# Mutations at a nanobody interface with Synechococcus SepF

A histidine on a helix of SepF, a cell division protein from Synechococcus, is the landmark of the site considered here. The site extends along that helix and across a short loop to the neighbouring strands.

Target sequence: MIFCFLPPELLILHCSKHADAFIAGAAIREQKSVLINTQAMEPKAAQRLLDFVAGAVHALSGNALRISADCFLFTPYQVLVDLMPSDELDFVHT

Starting nanobody (VHH): EVQLVESGGGVVQPGRSLRLSCAASGFPFSFYSMHWVRQAPGKGLEWIGNINAFGNPNYNPSLKSLVTISRDDSTNTLYLQMNSLRAEDTAIYYCARSEGALSLGPIDDIDSWGKGTLVTVSS

The predicted pose of the binder on its target:
């Protein structure tokens, strides 16, 4: 185990306004993952923010996943995302 | 001009599997989240699931174990695999396009619909 102090590799944003999209984009450009919660946003504003971030991530060959109704994960190209099989996820959550 | 054409429907016996296809044209398919929605006779629309522009699917929890959604961006084709079909799966199955690369909800962001393909599950 090689642990020393590391900078944050994941940014969690509780977005409330469109300008928050620029924070997400900058984090992706810096090779960080971003978890975006849009619960505080009106649906059309959330769609615009999410599509803006998705466009930036797509241009950088990254990935985007919806984790829950209001929660979205964006990852840069080097981050490999595995989803647990639904049986294992059900086991873990029960 | 957005065109969505479903195929693969027909009569099938209970317990069998069926794969539906949706041929997309008139828009840059790879940039859009895509949905499958069905409507049983005399019932409202039931969202089956979607697959976003990055290839990651989400499913209606009640159907999750029975269906798989995939896409082939090289052929502009959306797929729905259905397993262990039951009489209650009899419906018109629609391919639909989301307004964006990610979908915020089951149906609210759909801006284009196919004409549907009928699946009848009957002994």
């Amino acid at each position: 185990m090689i642990f020393c102090f590391l900078p944050p590799e994941l940014l969690i944003l509780h977005c409330s306004k469109h300008a928050d999209a620029f924070i997400a984009g900058a984090a992706i450009r810096e090779q960080k993952s971003v978890l975006i919660n849009t619960q505080a946003m009106e649906p059309k504003a959330a769609q615009r923010l999410l599509d803006f971030v998705a466009g930036a991530v797509h241009a950088l060959s990254g990935n985007a996943l919806r984790i829950s109704a209001d929660c979205f994960l964006f990852t840069p190209y080097q981050v490999l995302v595995d989803l647990m099989p639904s049986d294992e996820l059900d086991f873990v959550h029960t | 001009e957005v065109q969505l054409v479903e195929s693969g429907g027909g009569v099938v016996q209970p317990g069998r599997s069926l794969r539906l296809s949706c041929a997309a044209s008139g828009f840059p398919f790879s940039f859009y989240s895509m949905h499958w929605v069905r409507q049983a006779p005399g019932k409202g629309l039931e969202w089956i699931g979607n697959i976003n522009a990055f290839g990651n699917p989400n499913y209606n929890p009640s159907l999750k174990s029975l269906v798989t959604i995939s896409r082939d961006d090289s052929t502009n084709t959306l797929y729905l695999q259905m397993n262990s079909l039951r009489a209650e799966d009899t419906a018109i199955y629609y391919c639909a396009r989301s307004e964006g690369a990610l979908s915020l909800g089951p149906i609210d962001d759909i801006d284009s619909w196919g004409k549907g393909t009928l699946v009848t599950v009957s002994s």

Every structure and every verdict on binding here is computed, not measured. Numbering runs sequentially along each chain and follows no antibody scheme. SepF residues are always marked as the target's, and all others belong to the nanobody.

## Round 1: Asn56→His + Leu102→Gly + Gly105→Glu

In the starting design, Asn56 of CDR2 hydrogen-bonds to target Asn63 and the backbone of target Ala64, and rests against target Leu65. In CDR3, Leu102 touches target Ala54 and Phe74 and makes a backbone hydrogen bond to target Gln47, while Gly105 grazes target Arg66.

Predicted binding is reduced, and the start remains the running best. The variant has no reliable pose. Losing the leucine's nonpolar surface is one plausible cost, but the mutations cannot be separated.

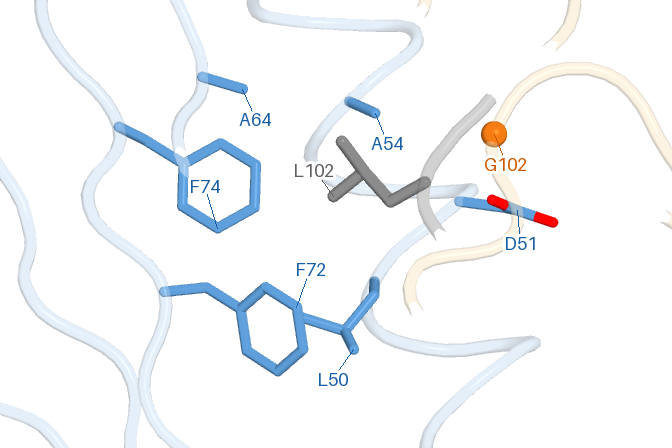
Leu102→Gly overlaid on the earlier pose near target Ala54 and Phe74, with the old side chain gray, the new residue orange and target residues blue. Each close-up shows one of several predicted models, with close polar atoms joined by dashes; the text counts only contacts that most of the models share.

## Round 2: Phe54→Ser + Asn56→Asp + Ala101→Asn

Phe54 of CDR2 lies where helix meets strand, against target Ala54, Val57, His58, Gly62, Asn63 and Ala64. Asn56 bonds to that strand, and Ala101 of CDR3 makes a backbone hydrogen bond to target Asp51.

The modelled interaction gets weaker, so the start is kept. No dependable placement emerges, perhaps because serine is too small and polar to cover the surface beneath the phenyl ring.

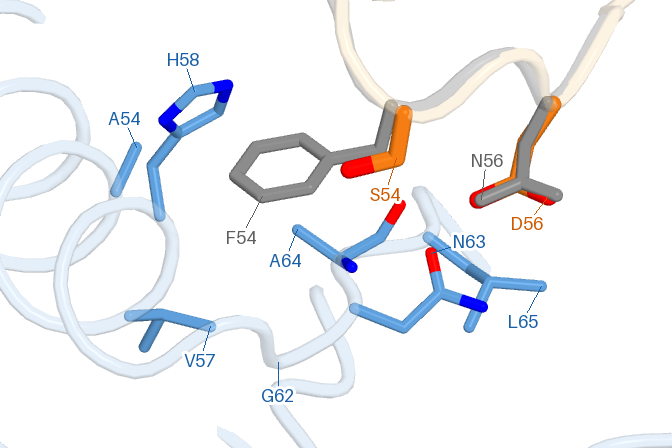
Phe54→Ser + Asn56→Asp overlaid on the earlier pose, beside target Val57, His58, Asn63 and Ala64.

## Round 3: Gly100→Lys + Ala101→Phe

Gly100 of CDR3 only brushes target Gln47 and Asp51. Ala101 offers just its backbone bond to target Asp51.

Predicted binding is improved, and this variant becomes the running best. Lys100 lies against target Gln47 and Asp51, while Phe101 keeps the backbone bond and covers target Ala54, Gly55 and His58. Alanine and glycine leave a flat stretch of helix that probably suits an aromatic ring.

Elsewhere, Ser30 and Leu102 gain backbone hydrogen bonds to target His58 and Asp51, respectively, and Asn58 bonds to target Arg66. Asn52 loses its bond to target Ala64, Asn56 its bond to target Asn63, and Leu104 its contact with target Leu50.

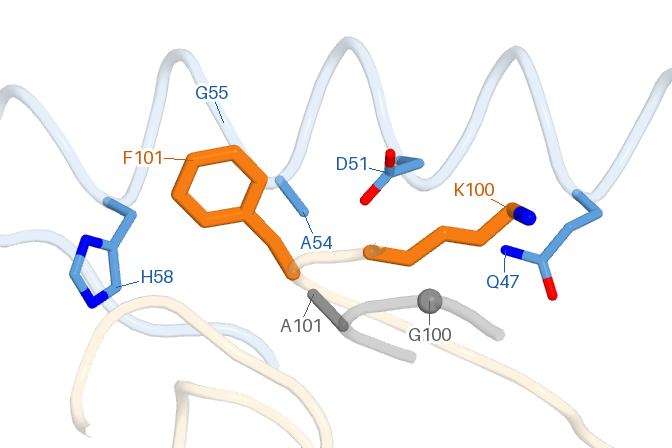
Gly100→Lys + Ala101→Phe with target Gln47, Asp51, Ala54, Gly55 and His58.

## Round 4: Ala53→His + Phe101→Asp

Ala53 of CDR2 has only a glancing contact with target His58, whereas Phe101 spreads over the helix.

Together the mutations are expected to hurt badly, and neither is kept. The pose is uncertain, but aspartate would remove the ring and bring a negative charge near target Asp51, both likely penalties.

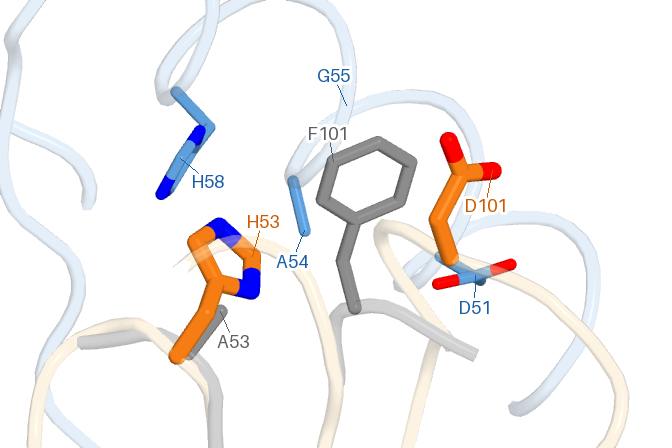
Ala53→His + Phe101→Asp superimposed on the earlier pose, near target Asp51, Gly55 and His58.

## Round 5: Ser30→Gly + Phe54→Met + Phe101→Ser

All three original residues meet target His58: Ser30 of CDR1 through a backbone hydrogen bond, and the phenylalanines through packing.

The modelled interaction becomes far weaker, leaving the round 3 design in place. No trustworthy pose is found. Removing both rings from around the histidine seems the likeliest cause.

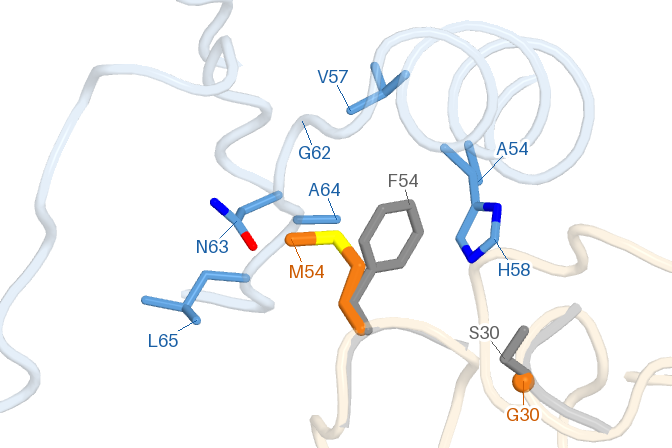
Ser30→Gly + Phe54→Met overlaid on the earlier pose, with target Val57, His58 and Asn63.

## Round 6: Phe31→Glu + Tyr32→His + Asn58→Asp

In CDR1, Phe31 leans on target His58, and Tyr32 has no lasting contact with SepF. Framework residue Asn58 hydrogen-bonds to target Arg66.

This combination is expected to help and becomes the running best. Asp58 forms a salt bridge with target Arg66, Glu31 scarcely reaches target His58, and His32 stays off the interface. The Asn52, Asn56 and Leu104 contacts lost in round 3 return. Charge pairing is a reasonable explanation, although it is not tested alone, and the ring at position 31 appears dispensable.

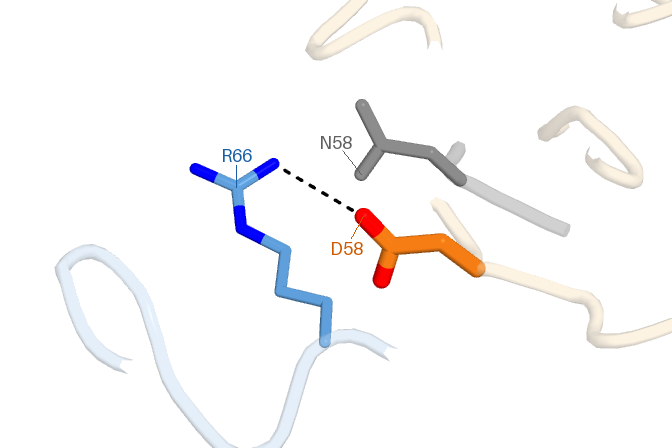
Asn58→Asp beside target Arg66.

## Round 7: Ala53→Val + Phe101→Ala

Ala53 sits at the fringe of target His58, and Phe101 covers target Ala54, Gly55 and His58.

Predicted binding is greatly reduced, and the round 6 design stands. The variant cannot be placed with confidence. Alanine presumably gives up the packing gained in round 3, though the branched valine may also crowd its neighbours.

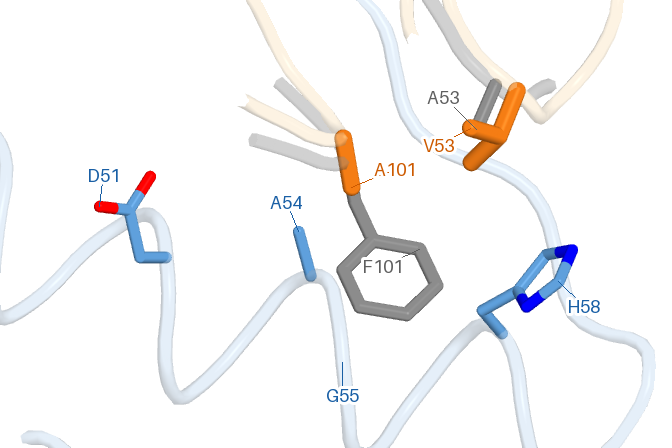
Ala53→Val + Phe101→Ala with target Asp51, Ala54, Gly55 and His58.

## Round 8: Phe54→His + Asp58→Tyr + Asp109→Leu

Phe54 occupies the junction of helix and strand, Asp58 pairs with target Arg66, and Asp109 of CDR3 grazes target Gln47.

A much weaker modelled interaction rules the set out, and its geometry is unresolved. Tyrosine cannot supply the salt bridge, and histidine is smaller and more polar than phenylalanine, so either could contribute.

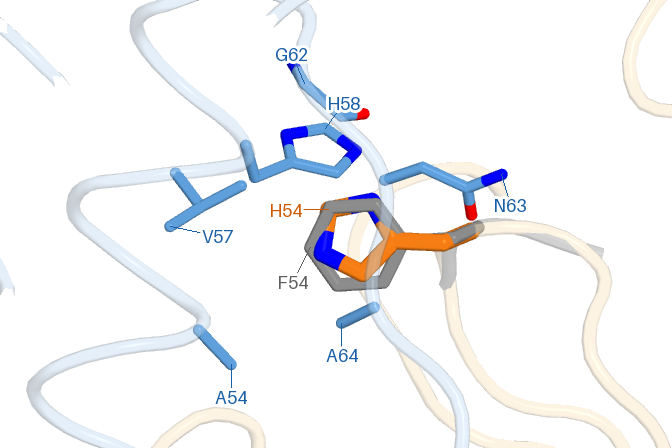
Phe54→His superimposed on the earlier pose, among target Ala54, Val57, His58 and Ala64.

## Round 9: Asn56→Tyr + Leu104→Asp

Asn56 bonds to target Asn63 and Ala64 and touches target Leu65. Leu104 of CDR3 nestles against target Gln47, Leu50 and Phe72, with a backbone hydrogen bond to target Arg66.

Predicted binding falls sharply, and the pair is dropped. Tyr56 trades the hydrogen bonds for packing against target Asn63, Leu65 and Val81, while Asp104 retains only the contact with target Phe72. Putting a carboxylate in the leucine's largely nonpolar setting is probably costly.

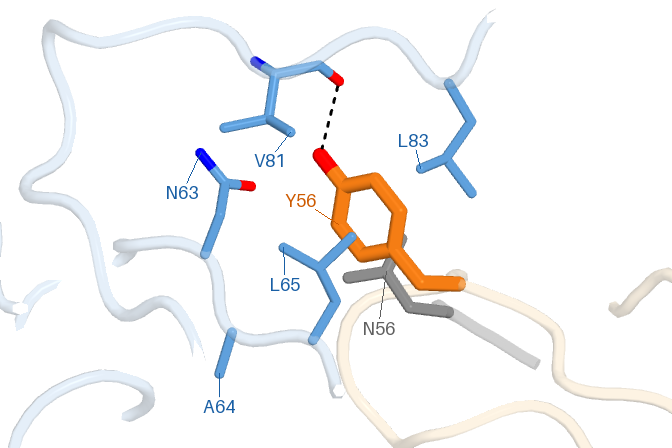
Asn56→Tyr with target Asn63, Leu65 and Val81.

## Round 10: Phe54→Tyr + Asp58→Glu

Phe54 reaches from target Ala54 and Val57 across to target Ala64, and Asp58 pairs with target Arg66. The mutations add a hydroxyl and a methylene, respectively.

The modelled interaction is far weaker, so the running best stays. Glu58 preserves the salt bridge. Tyr54 hydrogen-bonds to the backbone of target Ala54 but no longer packs against target Val57 or Gly62. Lys100 gains a salt bridge to target Asp51, yet Phe101 loses its backbone bond there, and both Phe101 and Leu102 lose their packing against target Ala54. Accommodating the hydroxyl may shift the neighbouring CDR3, at a cost that the new polar contacts do not repay.

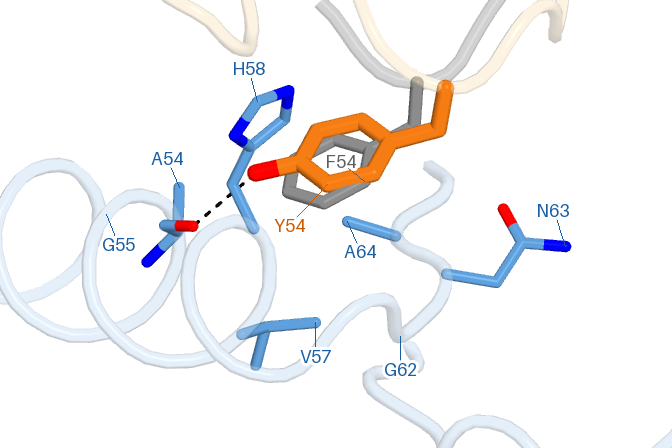
Phe54→Tyr among target Ala54, Val57, His58 and Gly62.

## Round 11: Phe54→His + Phe101→Met

Both phenylalanines press against target Ala54 and His58.

Replacing them is expected to hurt severely, and the variant is set aside. There is no reliable structure to inspect, but a polar ring and a flexible chain may be poor substitutes for flat, nonpolar faces.

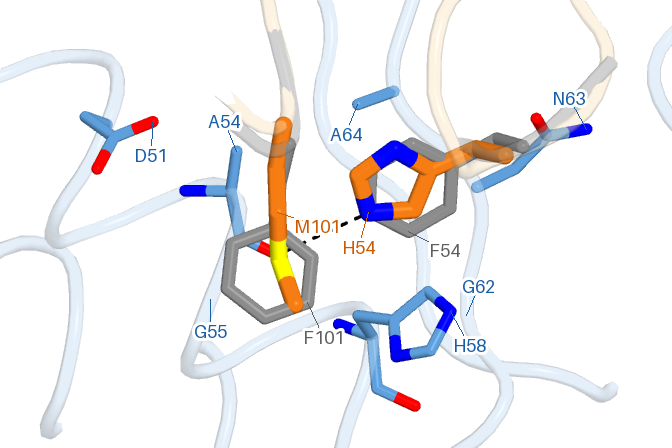
Phe54→His + Phe101→Met with target Ala54, Gly55, His58 and Asn63.

## Round 12: Asn56→Phe + Lys100→Gly

Asn56 hydrogen-bonds to the strand at target Asn63 and Ala64, and Lys100 lies along target Gln47 and Asp51.

Predicted binding is essentially unchanged, and the round 6 design remains the running best. Phe56 contacts target Asn63, Leu65, Val81 and Leu83, while Gly100 hardly meets target Asp51. Either both positions are tolerant or the new packing offsets the losses. This suggests that Phe101 matters more than Lys100 in round 3, and Asp104 more than Tyr56 in round 9.

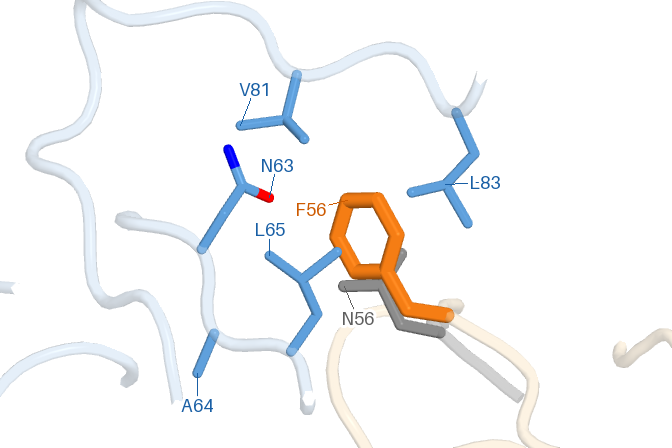
Asn56→Phe with target Asn63, Leu65, Val81 and Leu83.

## Round 13: Phe54→Gln + Phe101→Thr + Leu104→His

Phe54 and Phe101 adjoin target His58, and Leu104 sits against target Gln47, Leu50 and Phe72.

The modelled interaction weakens greatly, and none of the mutations is retained. No convincing pose results, as might follow from making the main nonpolar contacts more polar all at once.

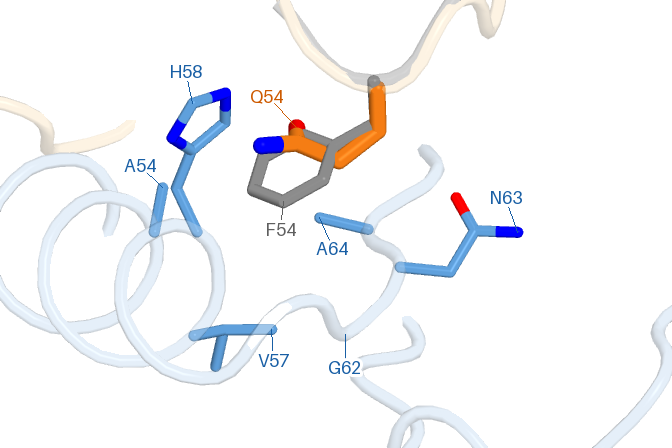
Phe54→Gln overlaid on the earlier pose, near target Val57, His58 and Ala64.

## Round 14: Asn52→Asp + Ser103→Gly

Asn52 of CDR2 hydrogen-bonds to the backbone of target Ala64. Ser103 of CDR3 has no persistent target contact in the running best.

Predicted binding is improved, and both mutations are carried forward. Neither new residue steadily touches SepF. Phe101 gains packing against target Asp51, and Leu102 gains target Leu50 while losing target Phe74. Asn56 gives up its contacts with target Asn63 and Leu65. These exchanges do not clearly explain the gain, though glycine may let CDR3 settle more comfortably on the helix.

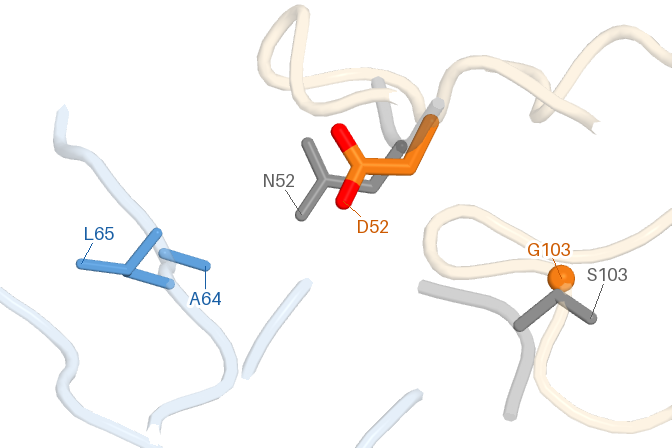
Asn52→Asp + Ser103→Gly with target Ala64 and Leu65.

## Round 15: Phe54→Ile + Phe101→Arg

Phe54 still fills the junction, and Phe101 now covers target Asp51, Gly55 and His58.

The result is a large reduction in predicted binding, so the round 14 design stays. With the pose uncertain, the reasons are tentative: isoleucine is nonpolar but has a different shape, and arginine's charge apparently brings no rescue despite the nearby target Asp51.

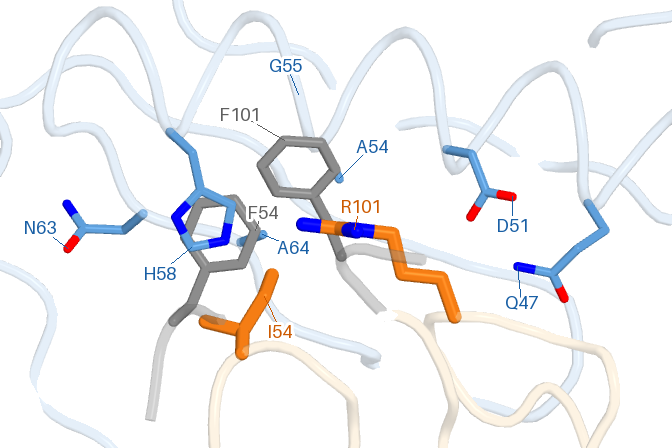
Phe54→Ile + Phe101→Arg with target Asp51, Ala54, His58 and Ala64.

## Round 16: Lys100→Gly + Phe101→Met

Lys100 rests on target Asp51. Phe101 makes a backbone bond to that residue and lies over it and target Gly55 and His58.

The modelled interaction gets much weaker, and the pair is rejected. Met101 keeps the backbone bond and touches target Ala54, Gly55 and His58, but Gly100 only skims target Asp51, and Leu102 loses its backbone bond there. Since Lys100→Gly is tolerated in round 12, albeit in a different background, the missing ring is the likelier cause. Touching similar residues need not mean fitting them equally well.

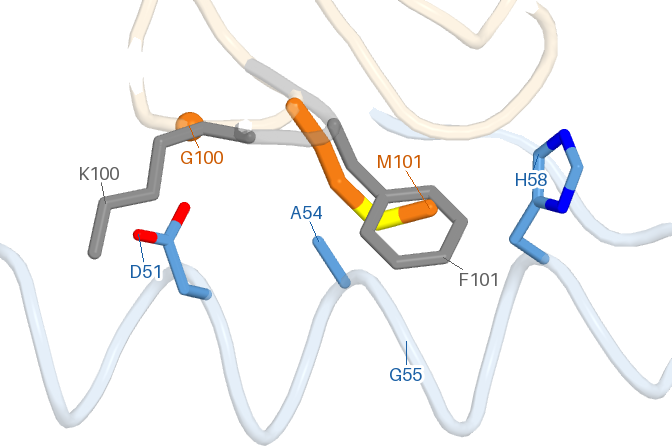
Lys100→Gly + Phe101→Met with target Asp51, Ala54, Gly55 and His58.

## The combined mutations

The overall best is the round 14 design, carrying Phe31→Glu + Tyr32→His + Asn52→Asp + Asn58→Asp + Gly100→Lys + Ala101→Phe + Ser103→Gly. Its predicted binding is greatly improved over the start, and its interface is modelled with confidence.

Final sequence: EVQLVESGGGVVQPGRSLRLSCAASGFPFSEHSMHWVRQAPGKGLEWIGNIDAFGNPDYNPSLKSLVTISRDDSTNTLYLQMNSLRAEDTAIYYCARSEKFLGLGPIDDIDSWGKGTLVTVSS

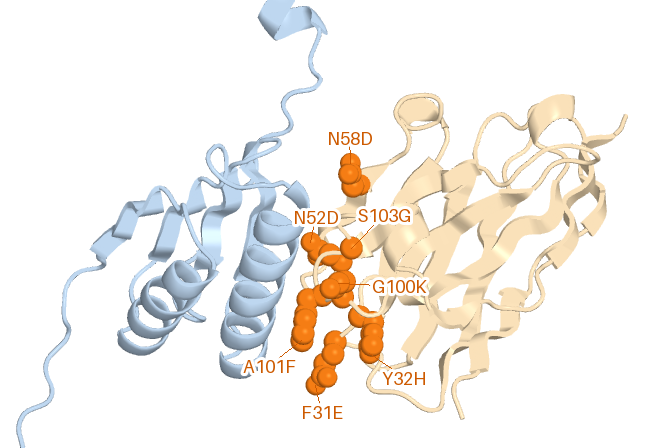
The whole final complex, with SepF pale blue, the nanobody pale orange and side chains that differ from the start as orange spheres.

## What the predictions favour against SepF

The predictions favour phenylalanine at binder positions 54 and 101, both next to target His58. One fills the junction of helix and strand, and the other covers the helix at target Gly55. Leucines at 102 and 104 extend the nonpolar contact over target Leu50, Ala54 and Phe72. Hydrogen bonds involving the backbone tie Phe101 and Leu102 to target Asp51, Ser30 to target His58, and Asn56 to target Ala64.

Aspartate at 58 accompanies one predicted gain, although its salt bridge to target Arg66 is not among the final design's main contacts. Aspartate at 52 and glycine at 103 appear to help as a pair, probably indirectly. Positions 31, 56 and 100 look more permissive.

The changes to avoid are shrinking the leucines or making them polar, and replacing either phenylalanine, even with tyrosine at 54 or methionine at 101. Every variant with such a change has weaker predicted binding. Each also carries other mutations, so the advice rests on the recurring pattern across rounds.